The starting design is a 77-residue minibinder that rests two helices and their connecting loop against strands and loops of its target, UPF0102 protein UY41_C0005G0011 from Candidatus Moranbacteria.

Target sequence: MTKMSPYEGFLHIKMKLFYPAKTNNLNKTGVGGLGEVVAAEYLREKGYRIVETNFRNRIGRQIGEIDIVAYKKDFLVFIEVKSRVWNENFEILPEENITPSKIRKLQKTIQLYIKLHKLWEKKWRLDAVTVIFDKDLKKTKIRHLPDIFI

Starting sequence: MSEKEYKKEMKPLQKEMNEINKRRGPYDLKIFNPPKGESQKEDEARYQRLTAKLEEVNKEKDKVDAKMDALYEKYKQ

Co-folded model of the target and the binder:
């Protein structure tokens, strides 16, 4: 007997409220934006206080990005959000894997964030949240990996 | 307790935590980077298998976390 995650399906109604009308046939960036909204709502329901979304800043020649910055009590939590969609054949649509270089870039961006906001004394961690949509973008499954180690 | 004593007692716990995290990292990466072409059923089965392995490692991590927390509370009092 397979036990379902308590987070499966609980955002179904909220998904309708946050689904943009004009993204029905758009590229994966539209789904990525929806996934970040879903992740933020999930985190709020779990007691996280969202401080900032979509932080961007230069790190040398590149742009560093952090999807969500939040607090859980006194813990500063940086969240990487990954959105995925099941197709009509119940396959996960292809996405690029996260490489060690992408992870190092995220770590550099986190350090920049800490410097800019003078948060050197704060305990912090990096979390991953994967939001998996069905093909109709009506149901979601959320996988939350706290404190990922790289 | 002094800051010096705290740091001395915390160091081996931090080392133990780092070793635990090294065992955890490969499972995190596998969960985060699923293979292409899996069915939903195959992906769920792999996720359950990998998270079960993470839970085993996390039990060890929880024990070390509790020791680190207790030491911090002793230091702050």
């Amino acid at each position: 007997m397979t036990k379902m995650s308590p987070y499966e399906g609980f955002l179904h109604i909220k998904m309708k409220l946050f689904y943009p009308a004009k993204t029905n046939n758009l590229n994966k960036t539209g789904v990525g934006g929806l996934g970040e909204v879903v992740a933020a709502e999930y985190l709020r329901e779990k007691g996280y206080r969202i401080v900032e979304t979509n932080f961007r800043n230069r790190i040398g020649r590149q742009i560093g990005e952090i999807d969500i910055v939040a607090y859980k009590k006194d813990f500063l939590v940086f969240i990487e959000v990954k959105s995925r969609v099941w197709n009509e054949n119940f396959e996960i649509l292809p996405e690029e894997n996260i490489t060690p270089s992408k992870i190092r870039k995220l770590q550099k961006t986190i350090q920049l964030y800490i410097k800019l906001h003078k948060l050197w004394e704060k305990k912090w961690r990096l979390d991953a949240v994967t939001v998996i949509f069905d093909k109709d973008l009506k149901k979601t499954k959320i996988r939350h990996l706290p404190d990922i180690f790289i | 307790m002094s800051e010096k004593e705290y740091k001395k007692e915390m160091k081996p716990l931090q080392k133990e935590m780092n070793e635990i995290n090294k065992r955890r990292g490969p499972y995190d990466l596998k969960i985060f980077n699923p293979p292409k072409g899996e069915s939903q059923k195959e992906d769920e089965a792999r996720y359950q298998r990998l998270t079960a392995k993470l839970e085993e490692v996390n039990k060890e991590k929880d024990k070390v976390d509790a020791k680190m927390d207790a030491l911090y509370e002793k230091y702050k009092q």

Binder helix 1 lies along target I98, A128, L145, I148 and F149, while helix 2 meets target W86 and F90 and pairs acidic side chains with target K141 and R143. All structures and outcomes here are computed rather than measured, and real binding may differ.

The first step, R24Y+Y47K, is predicted to reduce binding greatly. In the parent sequence, R24 hydrogen-bonds to the backbone of target P146, and Y47 lies against target R143. The variant cannot be reliably placed on the target, and the effects of the two replacements cannot be separated.

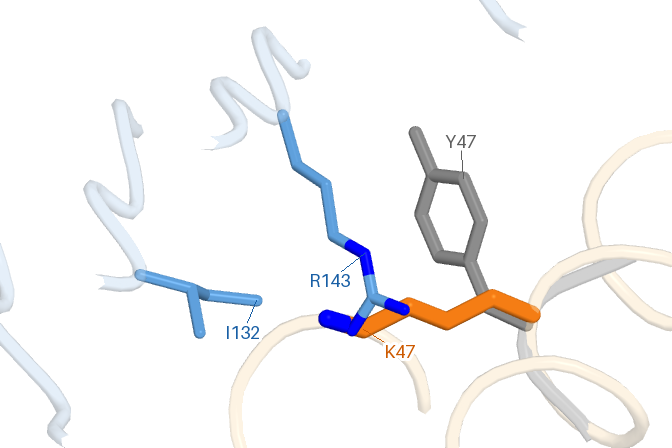
Y47K overlaid on the parent pose, with the old side chain gray, the new one orange, and target I132 and R143 blue. These views use one predicted model apiece and draw its polar contacts as dashes; the text follows the consensus of the predictions, so the two can differ.

What D43L does, by prediction, is weaken binding sharply. The aspartate touches target W86 and I92 and forms a salt bridge with target R143. Leucine could suit the nonpolar neighbors but cannot pair with arginine, which may explain why no dependable pose emerges.

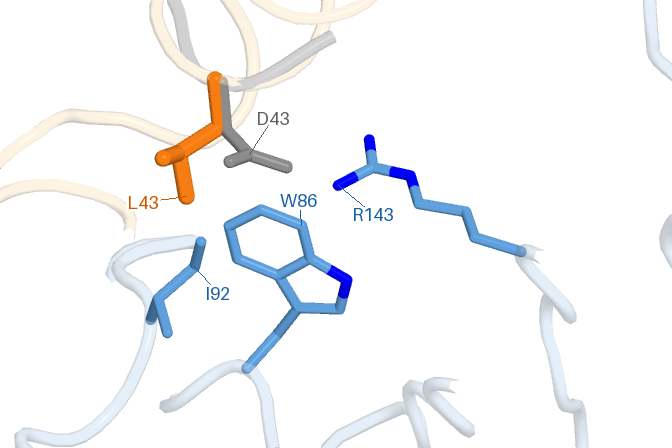
D43L overlaid on the parent pose, with target W86, I92 and R143.

E44I lowers the computed affinity. The glutamate bridges target K141 and R143, whereas the isoleucine variant has no clear placement. This basic patch probably needs an acidic partner.

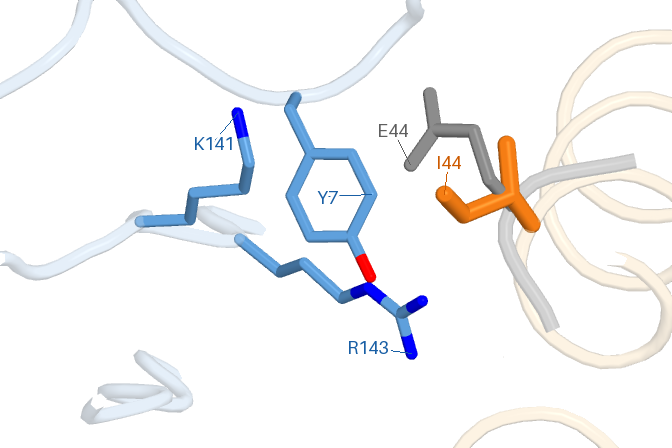
E44I with target Y7, K141 and R143.

Given N33I, the variant is expected to fall short of the parent sequence in binding. This loop asparagine contacts target N97 and I98, hydrogen-bonding to the latter's backbone. The pose becomes uncertain with isoleucine, perhaps because its side chain cannot form hydrogen bonds.

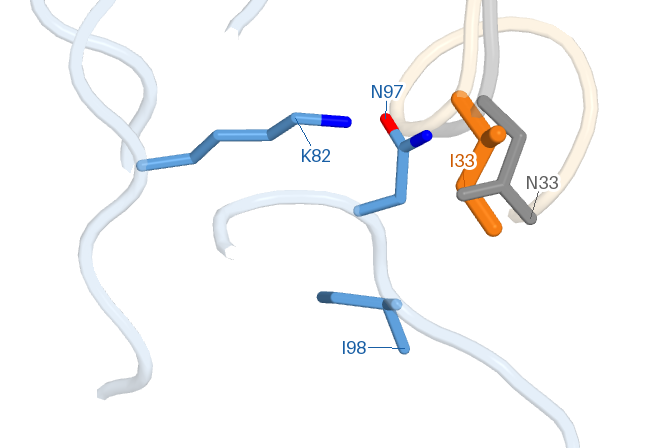
N33I with target K82, N97 and I98.

For predicted binding, S39W is strongly detrimental. The loop serine only grazes target W86, F90 and E91. Tryptophan might crowd them or distort the loop, but the modelled complex is too uncertain to show a cause.

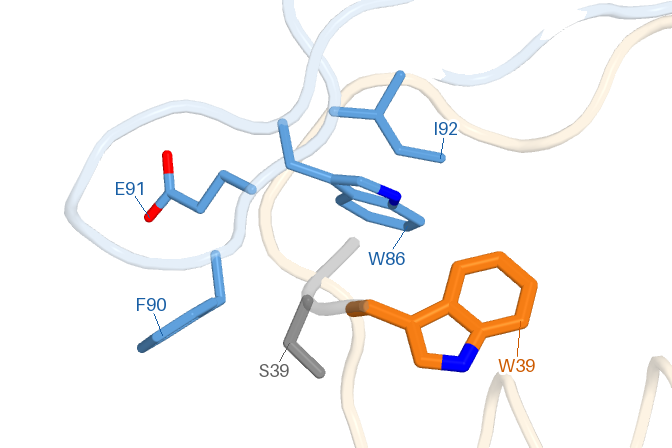
S39W overlaid on the parent pose, with target W86, F90, E91 and I92.

With R24Y+E38R, binding is expected to be severely compromised. Binder R24, the partner of the target P146 backbone, is removed, and the charge is reversed at a loop position that skims target W86, F90, E91 and I92. No trustworthy pose results, and either replacement could be responsible.

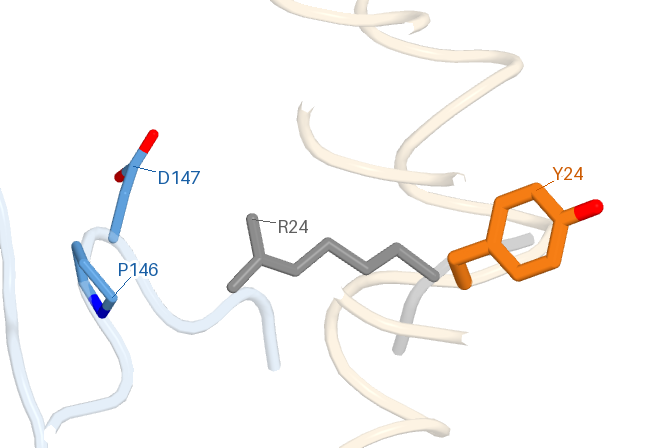
R24Y overlaid on the parent pose, with target P146 and D147.

For R24L, the prediction is reduced binding. Leucine cannot reproduce arginine's hydrogen bond to the target P146 backbone, and the binder's placement is unresolved. This single replacement suggests that a long hydrogen-bond donor is useful here.

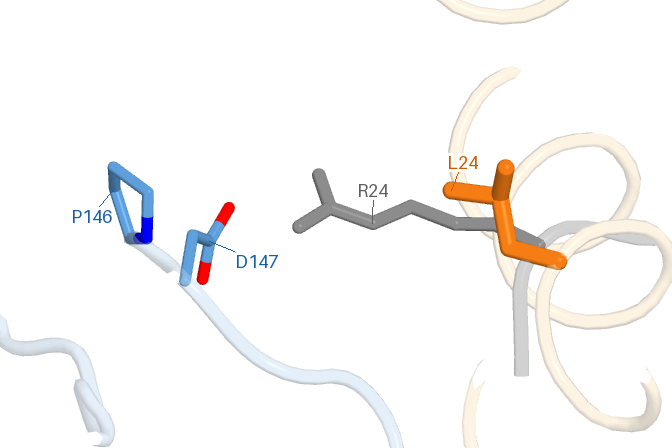
R24L overlaid on the parent pose, with target P146 and D147.

What R24W+L29F does to modelled binding is cut it steeply. It removes the same arginine and enlarges L29, a helix 1 residue with no consistent target contact. The absence of a reliable pose fits the other R24 variants, although L29F may contribute.

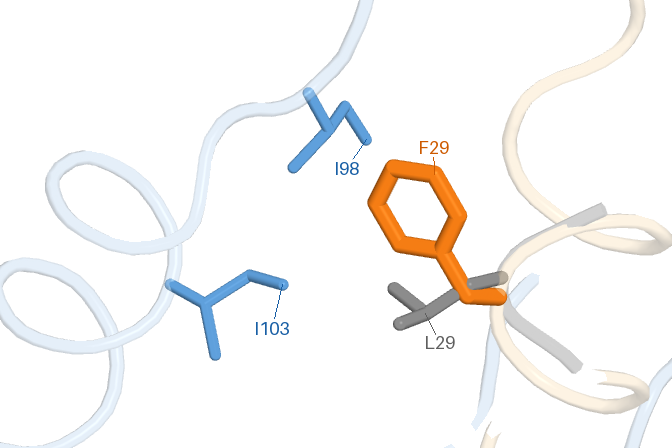
L29F overlaid on the parent pose, with target I98 and I103.

G25S raises the predicted affinity. In helix 1, glycine brushes target F149, and serine brushes both F149 and I150. Elsewhere, binder L54 gains contact with target L145, and binder D69 forms a salt bridge with target K123. The local change is small, so serine may act by making the helix less flexible. G25S enters the parent sequence.

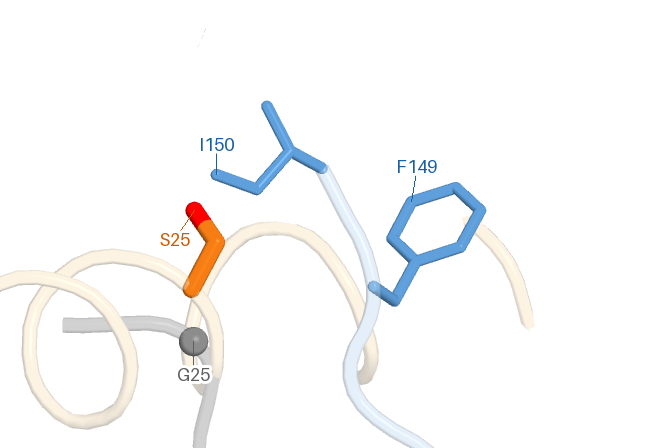
G25S with target F149 and I150.

Given D28F, the variant is expected to bind far better than the parent sequence. The helix 1 aspartate rests on target I148, whereas phenylalanine spreads across target L145, I148, F149 and I150. This hydrophobic stretch probably favors a ring over a carboxylate, which is costly to bury. Binder F32 also reaches target I150. The gain comes even though binder R24 loses its bond to target P146, binder L54 leaves target L145, and binder D65 approaches the like-charged target D147. D28F is carried forward.

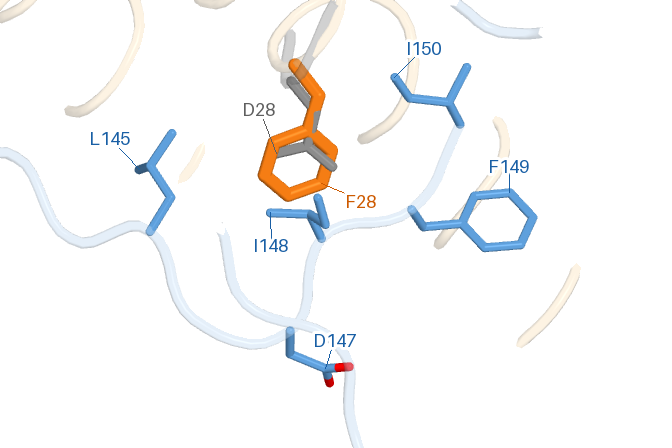
D28F with target L145, D147, I148, F149 and I150.

As far as computed binding goes, D43F is detrimental. In the current parent sequence, D43 forms salt bridges with target R84 and R143. Phenylalanine trades these for packing against target W86, I92, I132 and R143. Together with D43L, this suggests that charge pairing is worth more here than nonpolar surface.

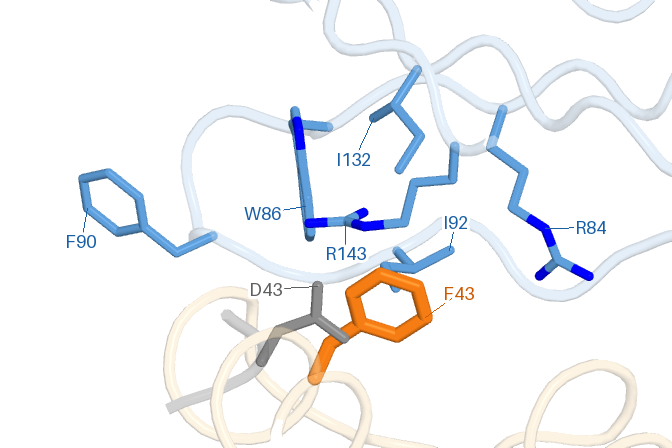
D43F with target R84, W86, I92, I132 and R143.

With E44D+Y47F, binding is predicted to improve. The shorter D44 keeps the salt bridges to target K141 and R143, though it sits near the acidic target E8. F47 retains tyrosine's contact with target R143 and adds target S5, Y7 and E8. Further along helix 2, Q48 gains a hydrogen bond to the target K3 backbone, while T51 bonds to target S5 and touches target Y7. Binder F28 loses contact with target I150. Closer engagement of the target's N-terminal segment plausibly explains the gain, but neither replacement can be credited alone. Both join the parent sequence.

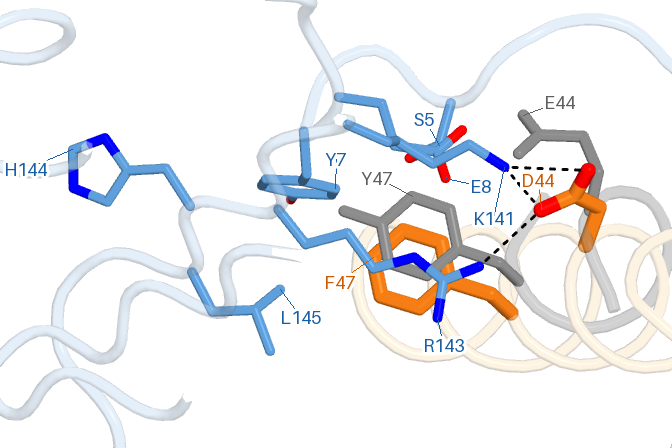
E44D+Y47F with target S5, Y7, E8, K141 and R143.

For S25Q+F47M, the prediction is much weaker binding. S25 now lies against target F149 and I150, and glutamine keeps only I150. Methionine keeps target R143 but gives up the ring's contacts with target S5, Y7 and E8, and binder Q48 loses its bond to target K3. Both helices seem to fit less closely, so the blame cannot be assigned to one replacement.

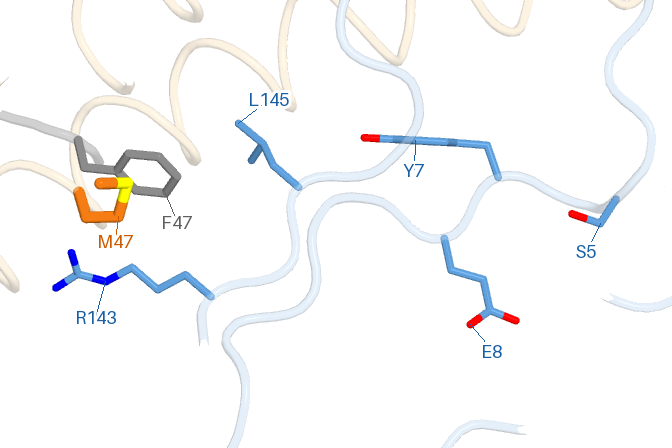
F47M with target S5, Y7, E8 and R143.

What K22E does is leave predicted binding about as it was. Lysine and glutamate alike make only glancing contact with target F149, so charge at this edge of helix 1 appears unimportant. Binder D43 regains its salt bridge to target R84, while binder S25 loses target I150. The replacement is not kept.

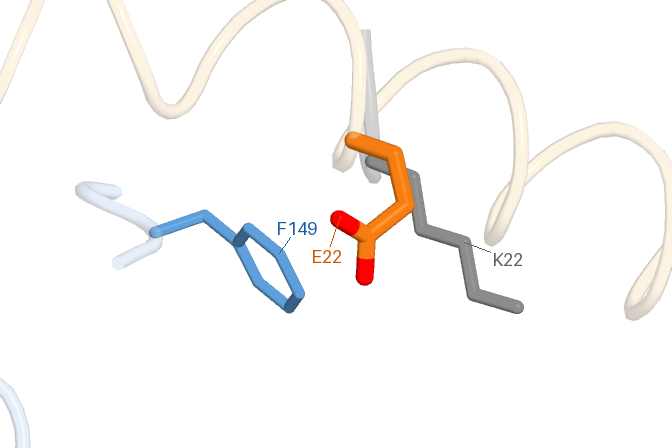
K22E with target F149.

F32L keeps the modelled affinity roughly unchanged. Leucine preserves phenylalanine's packing with target I98, A128 and L145, loses target I148 and I150, and adds a hydrogen bond from its backbone to target K82. Binder F28 picks up target I150, which may compensate for the smaller side chain. The parent sequence retains F32.

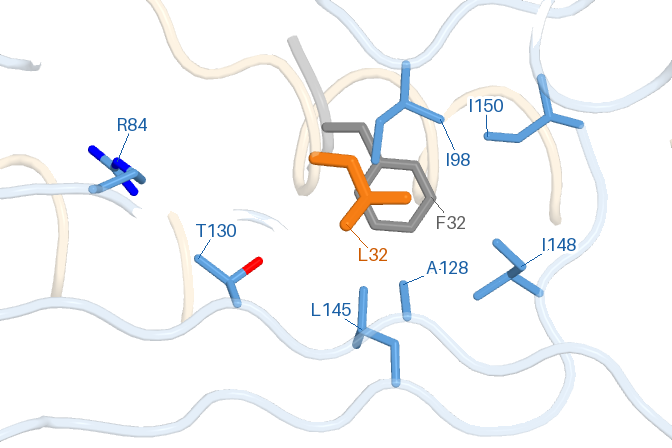
F32L with target I98, A128, L145, I148 and I150.

Given T51P, binding is expected to fall far below that of the parent sequence. Proline still touches target Y7 but lacks threonine's hydrogen bond to target S5. It may also distort helix 2 and shift the binder, since contacts disappear in helix 1 too: S25 leaves target F149 and I150, and F28 leaves target L145.

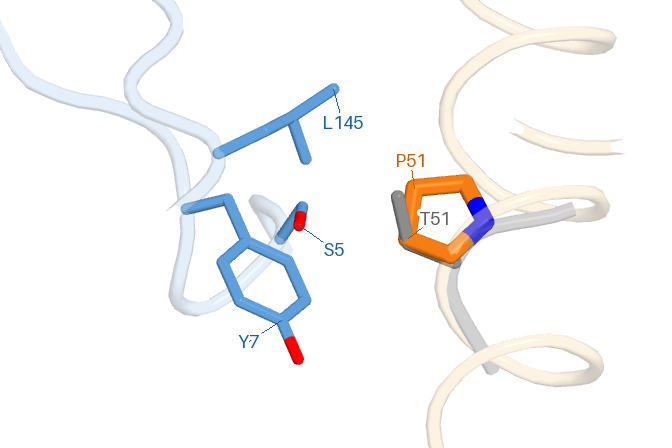
T51P with target S5, Y7 and L145.

In terms of predicted binding, Q48Y is essentially neutral. Tyrosine covers target K3, M4 and S5 as glutamine does, without the hydrogen bond to the K3 backbone. That bond may be dispensable, or offset by a renewed salt bridge between binder D43 and target R84. The parent sequence retains Q48.

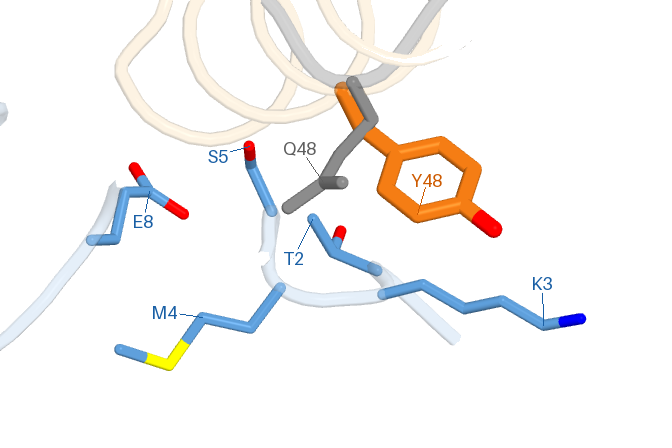
Q48Y with target K3, M4 and S5.

The best design overall carries G25S+D28F+E44D+Y47F. It is predicted to bind far better than the starting design, and its interface is modelled with confidence.

Final sequence: MSEKEYKKEMKPLQKEMNEINKRRSPYFLKIFNPPKGESQKEDDARFQRLTAKLEEVNKEKDKVDAKMDALYEKYKQ

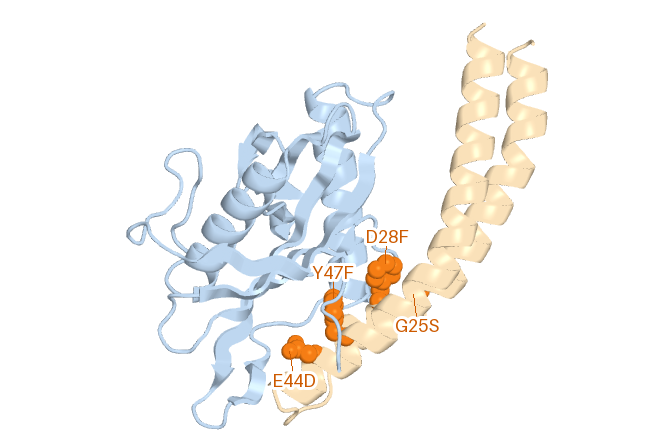
The final complex, with the target pale blue, the binder pale orange, and the side chains changed by G25S+D28F+E44D+Y47F as orange spheres.

The predictions favor a binder that covers the target's hydrophobic L145, I148, F149 and I150 with nonpolar side chains from helix 1. Phenylalanine at binder position 28 gives the clearest gain, position 32 accepts phenylalanine or leucine, and serine is preferred to glycine at 25. On helix 2, they favor acidic residues at 43 and 44, facing target R143 and K141. The target's N-terminal segment is well served by phenylalanine at binder position 47, judged only alongside D44, with glutamine or tyrosine at 48 and threonine at 51.

The predictions also favor keeping the binder's hydrogen-bonding R24 and N33, which in the final design meet the target D147 backbone and target N97, respectively. They argue against hydrophobic replacements at binder positions 24, 33, 43 and 44, tryptophan at loop position 39, proline at 51, and the combination S25Q+F47M.